# Side-chain replacements in a minibinder against dTDP-4-dehydrorhamnose reductase

A methionine on a surface helix, flanked by loops that each carry a proline, marks the site examined here. The target is a dTDP-4-dehydrorhamnose reductase from the Terrabacteria group, and the binder is a 66-residue minibinder. All structures and effects are computed, and none has been measured by experiment.

Target sequence: MGPRKVIWIAGATGRIGQAVERLLDHGDYVIITTDTELDVTDHEAVLQYVSINRPNIVINCAAMADEAACEAHPVEAYRVNAMGARNLAAAAWSVGASIVQLSTDDVFSGTERGSYNEFDTVLPRDNAYAKSKIAGENFVRELNPKHVIVRSNWVYGAEPGYWLANLLMAARTGTPFPVAENQLSSPTSVTTLAACIVALIESEEYGLFHAADEGVTSRLDFAREVLRLAGLSDGCLRPVNDPAEARTVNLVNLMLTMTGIYTMPTWQDDLRDYLAAHDLLA

Starting binder: MTKDELKKAVKKGLKQIDFSGKTKEEVAEAVRFQFFLYKRFGRTGDLTDEEIDEVKEEVLKEYREQ

The two are predicted to dock like this:
Amino acid sequence: MGPRKVIWIAGATGRIGQAVERLLDHGDYVIITTDTELDVTDHEAVLQYVSINRPNIVINCAAMADEAACEAHPVEAYRVNAMGARNLAAAAWSVGASIVQLSTDDVFSGTERGSYNEFDTVLPRDNAYAKSKIAGENFVRELNPKHVIVRSNWVYGAEPGYWLANLLMAARTGTPFPVAENQLSSPTSVTTLAACIVALIESEEYGLFHAADEGVTSRLDFAREVLRLAGLSDGCLRPVNDPAEARTVNLVNLMLTMTGIYTMPTWQDDLRDYLAAHDLLA
Amino acid sequence: MTKDELKKAVKKGLKQIDFSGKTKEEVAEAVRFQFFLYKRFGRTGDLTDEEIDEVKEEVLKEYREQ
Repeated sequence: MGPRKVIWIAGATGRIGQAVERLLDHGDYVIITTDTELDVTDHEAVLQYVSINRPNIVINCAAMADEAACEAHPVEAYRVNAMGARNLAAAAWSVGASIVQLSTDDVFSGTERGSYNEFDTVLPRDNAYAKSKIAGENFVRELNPKHVIVRSNWVYGAEPGYWLANLLMAARTGTPFPVAENQLSSPTSVTTLAACIVALIESEEYGLFHAADEGVTSRLDFAREVLRLAGLSDGCLRPVNDPAEARTVNLVNLMLTMTGIYTMPTWQDDLRDYLAAHDLLA
Repeated sequence: MTKDELKKAVKKGLKQIDFSGKTKEEVAEAVRFQFFLYKRFGRTGDLTDEEIDEVKEEVLKEYREQ
């Protein structure tokens, strides 16, 4: 029996990193994790970590993900999201490792078109987060021939402090919850995204993959369905229709379709399954 | 995460909720749901469910006594 492959998850305390770690069978893999104790912007520290631990696969979940924070501190956003991705991709390749890079649907503005596959030219939202993530994608693509870049949209889980948990708390407490009716996408559970990432790792296929649930809904209609399935009143919802914020981003999973590696569920089935699995379904 | 760190994290989240006009039971339900989320989804580390429940009861007592 050969030695188990070593997987390094950077940013492992985030929702996606935790979900991937939970799904990986440590009978098949040795899993090593880091978060802020290893600064991904420190090229020498990253290279040293990789040279010592010699992972076979690097999963980069490290990001500065708060859009407002990125806009307030754009240089730091580029350091983490672009230079951090560069450092991990290059270090991974120095030992022949593949890299999984998490990216975003913000690579598409969603103001001129509503649907985008992996071969469409990126035209990002005009913000530091989106631009820094695109720069990170470019570094990963150029520096690691065994790259897997994964874009998804509206990734959700009920972790405290995130959108879904905040919605559920608002409904239970009667706290007004502003929610856009003119922003449309396909919400994707963190569990389903993690399952897709594991399938991609095991397939040993490389390239750029959209990994979004099938079907399109608004923020408002998604929130209503969450609350309906949870058995909660939607009386807390406060629809928002700011024309300047209108957008539609339907990621088309053309690479998953062409390779057959993983089939994303409908967003409705994923939501029901997620809530049932976590004792949140009414 | 330690019990003190959990208590601080939960109370920070609860401070963002306006409990004006809510009954003591409504506040208690919100506290209980926050701890439900931490048990299922939080980064609580080595804390057992029993240790988390001890923190929950401390926080519930504090809100009852306000």

The binder's second helix presents Phe33, Phe36, Leu37, Tyr38 and Phe41 to the target, while its Ile17 and Lys22 meet target Thr173 from a loop. Each mutant is compared with the baseline, the best design up to that point.

## Ala30 to Trp and Phe36 to Arg

The predicted affinity of this mutant trails far behind that of the baseline. Originally, Ala30 grazes target Met169 and Thr173, and Phe36 rests on target Asp279 and Leu280. The mutant has no reliable docked position. Crowding by the indole and loss of the phenyl ring are both possible causes.

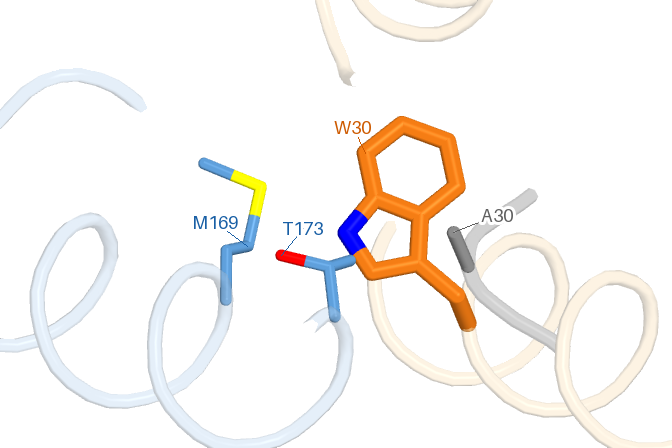
Ala30 to Trp near target Met169 and Thr173, with the old side chain gray, the new one orange and target residues blue. Dashes in these pictures mark polar contacts in a single prediction; the text counts only contacts that most of the models share.

## Phe41 to Asn

This replacement seems to hurt predicted binding severely. Phe41 lies against target Ala158, Glu159 and His278, and with Asn no dependable complex emerges. A short amide probably cannot span the surface that the ring covers.

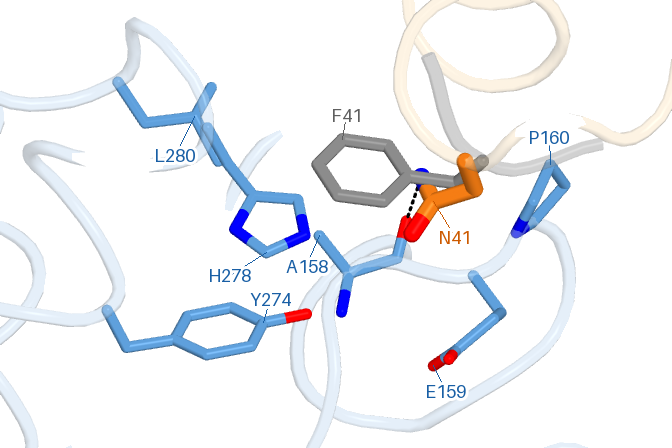
Phe41 to Asn among target Ala158, Glu159, Pro160 and His278.

## Gln34 to Leu and Leu37 to Ala

With these replacements, the binder is expected to bind much less tightly. Gln34 only brushes target Met169, whereas Leu37 sits against target Ala165, and the mutant's placement is uncertain. Shortening Leu37 may leave a cavity, although its effect is not isolated.

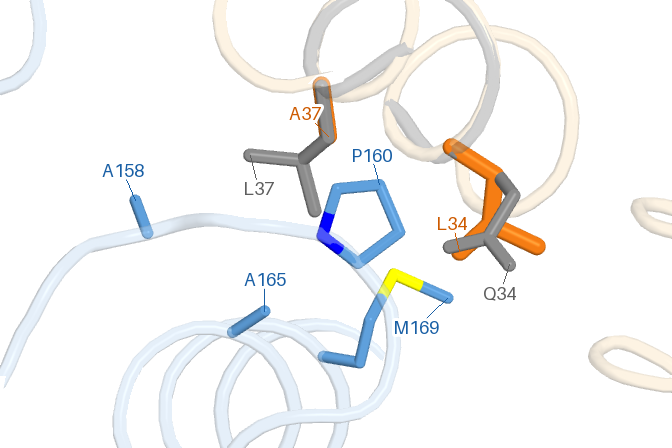
Gln34 to Leu and Leu37 to Ala, laid onto the earlier pose, near target Ala165 and Met169.

## Leu14 to Phe and Phe19 to Asp

This mutant's predicted engagement with the target fades. Leu14 and Phe19 lightly touch target Met169 and Thr173, respectively, and neither new residue keeps a consistent contact. Binder Lys22 and Gln34 settle against those target residues, apparently without compensating.

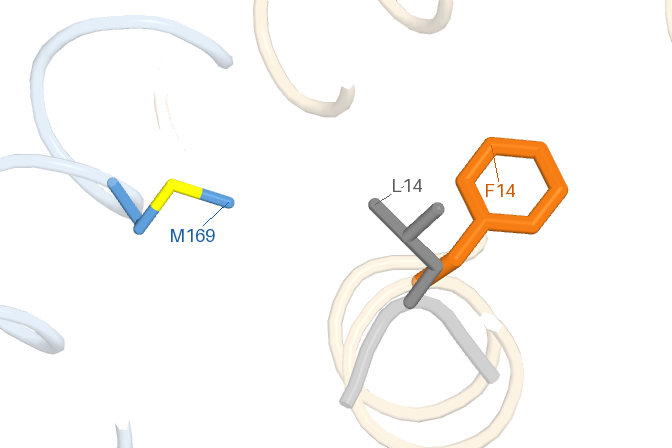
Leu14 to Phe beside target Met169.

## Ala30 to Ser and Tyr38 to Asn

In predicted binding, this pair is a large step backward. Ser30 skims the target much as Ala30 does, but Asn38 hardly reaches target Pro160, which the tyrosine covers. Binder Arg43 also loses target Thr13 and Gln18, while other contacts form around Met169 and Pro160. Proline stacks well against aromatic rings, so losing one is a plausible but unproven cause.

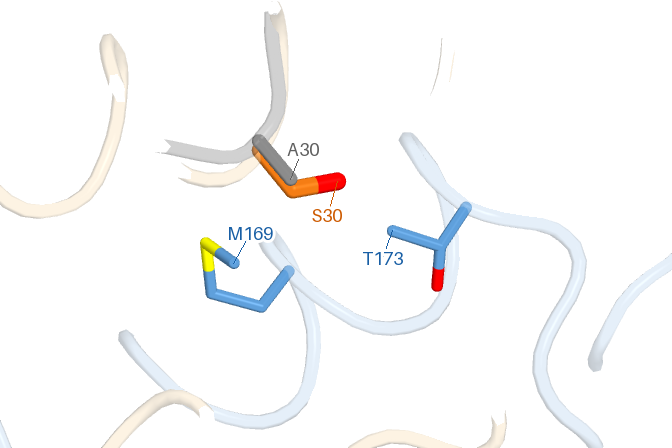
Ala30 to Ser near target Met169 and Thr173.

## Phe41 to Asp

The computed affinity with Asp41 falls far below that of the baseline. The ring's contacts with target Ala158, Glu159 and His278 give way to an unresolved binding mode. Asp is as short as Asn, and its charge may also be repelled by Glu159.

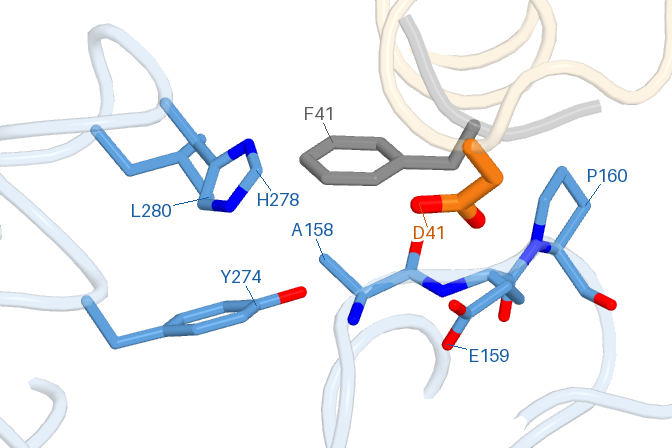
Phe41 to Asp, laid onto the earlier pose, among target Ala158, Glu159 and His278.

## Phe41 to Gln

Gln41 appears to harm predicted binding. It retains target Ala158 and Glu159, reaches Pro160, and hydrogen bonds to Tyr274 and His278, while binder Arg43 loses some packing. Its extra length may explain why it fares less badly than Asn or Asp, yet its hydrogen bonds seem a poor exchange for an aromatic face.

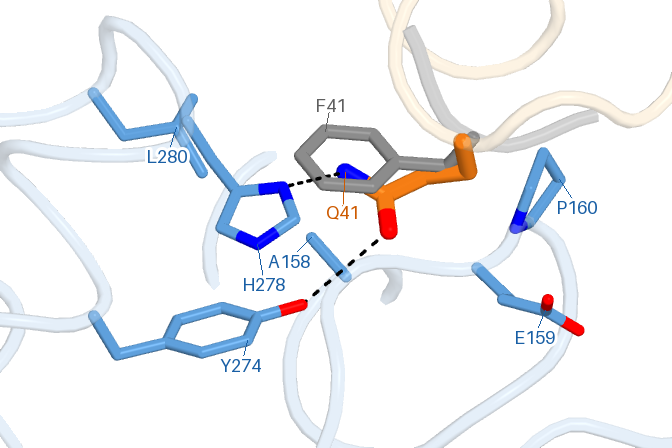
Phe41 to Gln near target Glu159, Pro160, Tyr274 and His278.

## Phe36 to Ala

With Ala36, the binder is expected to bind far more weakly. The methyl group makes no lasting contact where the ring meets target Asp279 and Leu280. Because this replacement stands alone, it identifies Phe36 as a major support of the modelled interface.

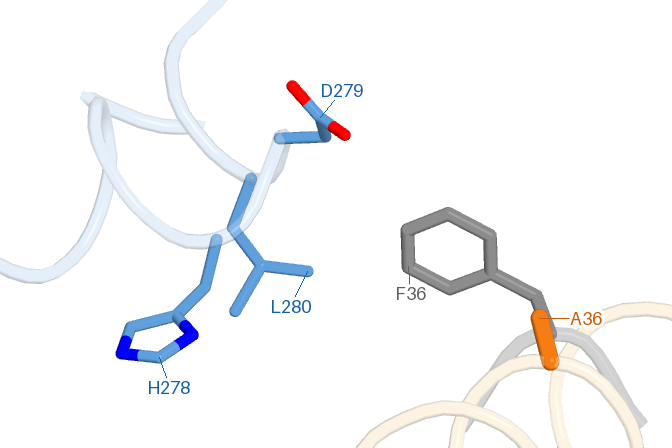
Phe36 to Ala opposite target His278, Asp279 and Leu280.

## Phe36 to Tyr and Arg43 to Glu

Modelled engagement drops sharply in this mutant. Tyr36 exchanges packing on target Asp279 and Leu280 for a hydrogen bond to the His278 backbone. Glu43 still lies against target Thr13 and Gln18, but bonds to Gln18 instead of the Thr13 backbone. Either the lost ring packing or the charge reversal could be responsible.

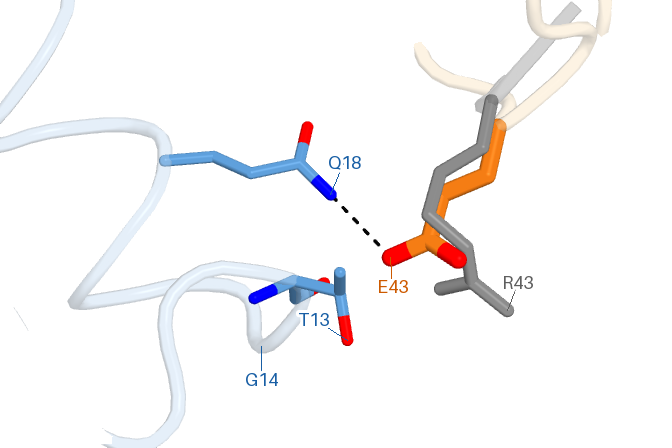
Arg43 to Glu near target Thr13, Gly14 and Gln18.

## Gln34 to Met

For predicted binding, Met34 is neither a clear gain nor a clear loss. It makes fuller contact with target Met169 than Gln34 does, while binder Arg43 loses its hydrogen bond to target Thr13. Extra nonpolar contact here seems to bring little net benefit, and the starting design remains the baseline.

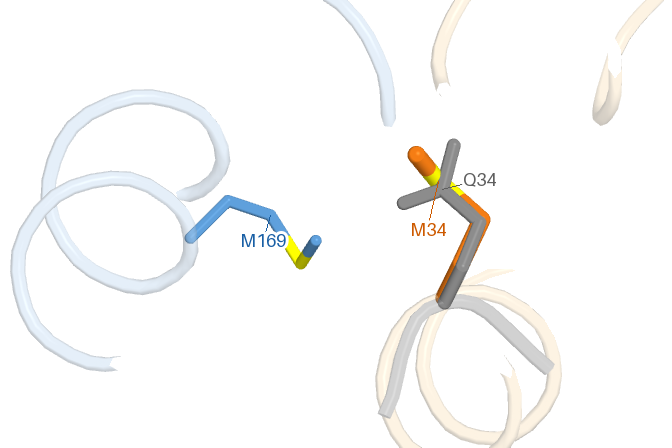
Gln34 to Met beside target Met169.

## Lys22 to Gln and Ala30 to Gly

The predicted affinity of this mutant exceeds that of the baseline, and both replacements are carried forward. Lys22 hydrogen bonds to the backbone of target Thr173, whereas Gln22 bonds to that of Gly174. Gly30, like Ala30, only grazes the target.

Elsewhere, binder Gln16 gains contact with target Gly161 and a hydrogen bond to Asn166, Ile17 shifts from Thr173 to Asn166, and Arg43 releases Thr13. The binder appears to reseat itself, perhaps helped by the room glycine leaves, but neither replacement can be credited alone.

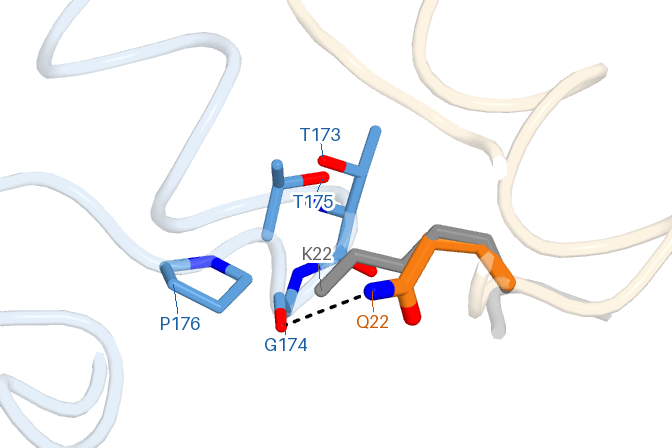
Lys22 to Gln, with the old binder laid onto the new pose, near target Thr173, Gly174 and Thr175.

## Phe19 to Tyr

The added hydroxyl seems to hurt predicted binding. In the new baseline, Phe19 rests on target Met169 and Thr173, but Tyr19 keeps only Thr173. Binder Gln16, Ile17 and Glu29 also lose packing, which suggests that the polar tip disturbs the seating of the loop.

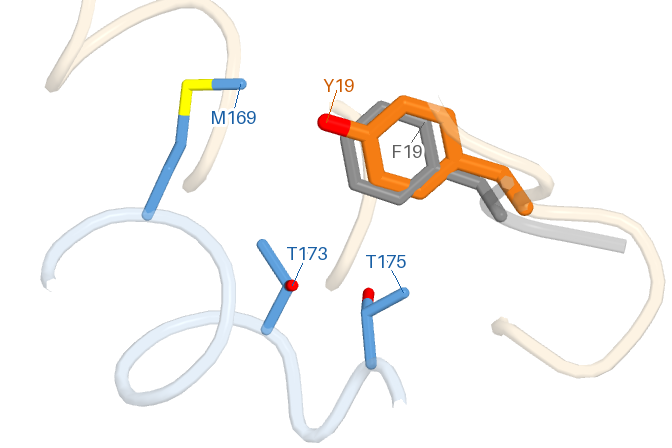
Phe19 to Tyr near target Met169, Thr173 and Thr175.

## Glu26 to Gly and Phe33 to Trp

This mutant is expected to bind much less tightly. Trp33 meets the same target residues as Phe33, namely Leu168, Met169, Arg172 and Leu280, and position 26 remains marginal to Thr173. The contacts do not explain the loss. The indole may fit poorly, or another glycine may weaken the binder's second helix.

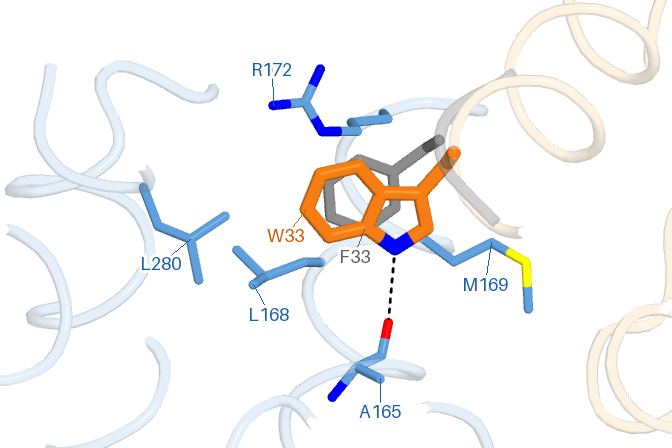
Phe33 to Trp among target Leu168, Met169, Arg172 and Leu280.

## Tyr38 to Phe

Predicted engagement intensifies with Phe38, which joins the baseline. Both rings lie on target Pro160, and binder Phe36 gains packing against target Asp279. The proline seems to need only the aromatic face, and removing the hydroxyl may avoid a cost of shielding it from water.

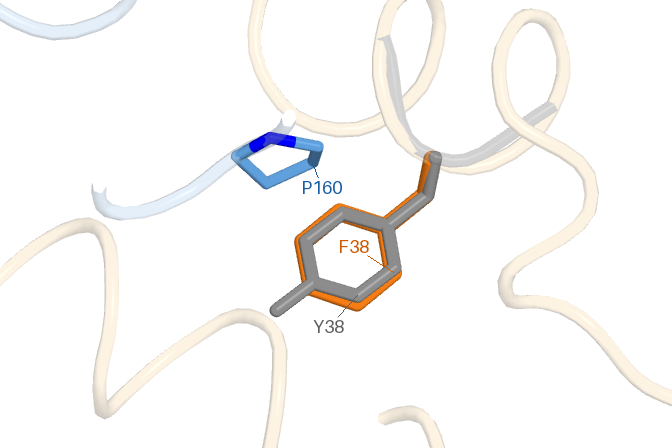
Tyr38 to Phe against target Pro160.

## Gly13 to Ala

In modelled binding, Ala13 is an improvement and is retained. Binder Gly13 just brushes target Met169, while the alanine also lightly touches Pro160, Gly161 and Asn166. Binder Ile17 reaches target Phe177, and Gln16 trades its hydrogen bond to Asn166 for packing. The methyl group may fill a small gap and stabilize the first helix.

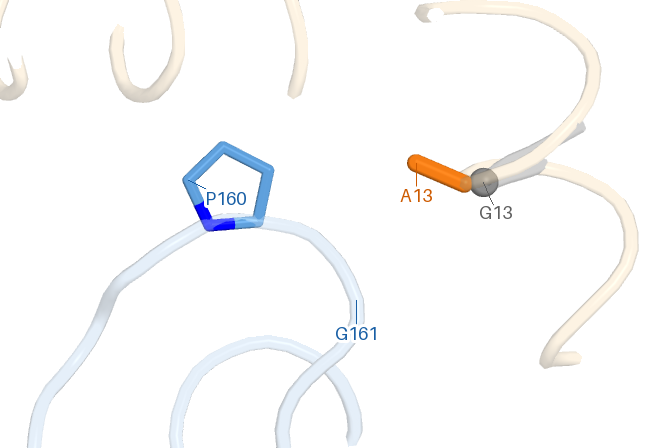
Gly13 to Ala near target Pro160 and Gly161.

## Glu26 to Tyr

The predicted affinity with Tyr26 trails that of the baseline. Both residues lie against target Thr173, but binder Gln22 loses a hydrogen bond to the Thr173 backbone. The ring finds no new partner and may displace its neighbour, so Glu26 stays.

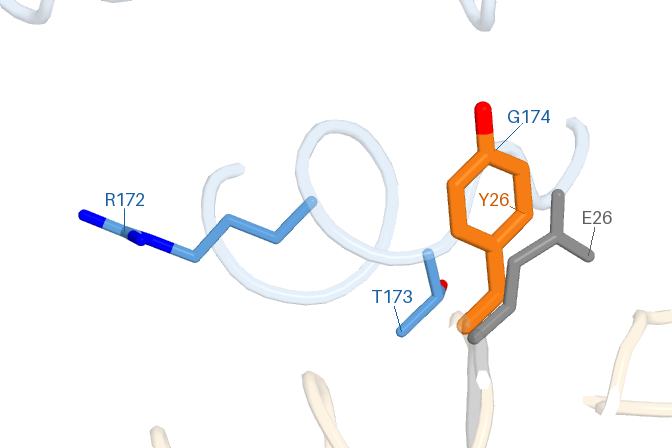
Glu26 to Tyr near target Arg172, Thr173 and Gly174.

## The resulting design

The best design combines Gly13 to Ala, Lys22 to Gln, Ala30 to Gly and Tyr38 to Phe. It is predicted to bind far better than the starting binder, with a confidently modelled interface.

Final binder: MTKDELKKAVKKALKQIDFSGQTKEEVAEGVRFQFFLFKRFGRTGDLTDEEIDEVKEEVLKEYREQ

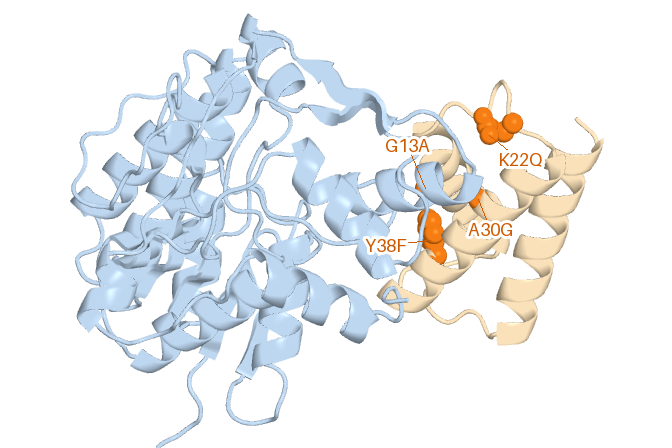
The final complex, with the target pale blue, the binder pale orange and side chains that differ from the start as orange spheres.

## What the target asks of a binder

The predictions favor a nonpolar face on the binder's second helix. Single replacements support Phe41 between the target's Ala158 to Pro160 loop and His278, Phe36 against Asp279 and Leu280, and Phe38 on Pro160. Phe33, over target Leu168, Met169, Arg172 and Leu280, and Leu37, on Pro160 and Ala165, complete this face, although neither is tested alone.

At the margin, the models favor Ala at binder position 13, Phe at 19, and Gln22 paired with Gly30. Binder Ile17 covers target Asn166, Met169, Thr175 and Phe177. Polar contacts border this core: Gln22 and Arg40 bond to the target backbone, and Glu29 forms a salt bridge with target Arg172.

The predictions argue against Asn, Asp or Gln at binder position 41, truncation at 36, ring hydroxyls at 19 and 38, and Tyr at 26. On this surface, new hydrogen bonds do not appear to repay the loss of well-placed aromatic packing.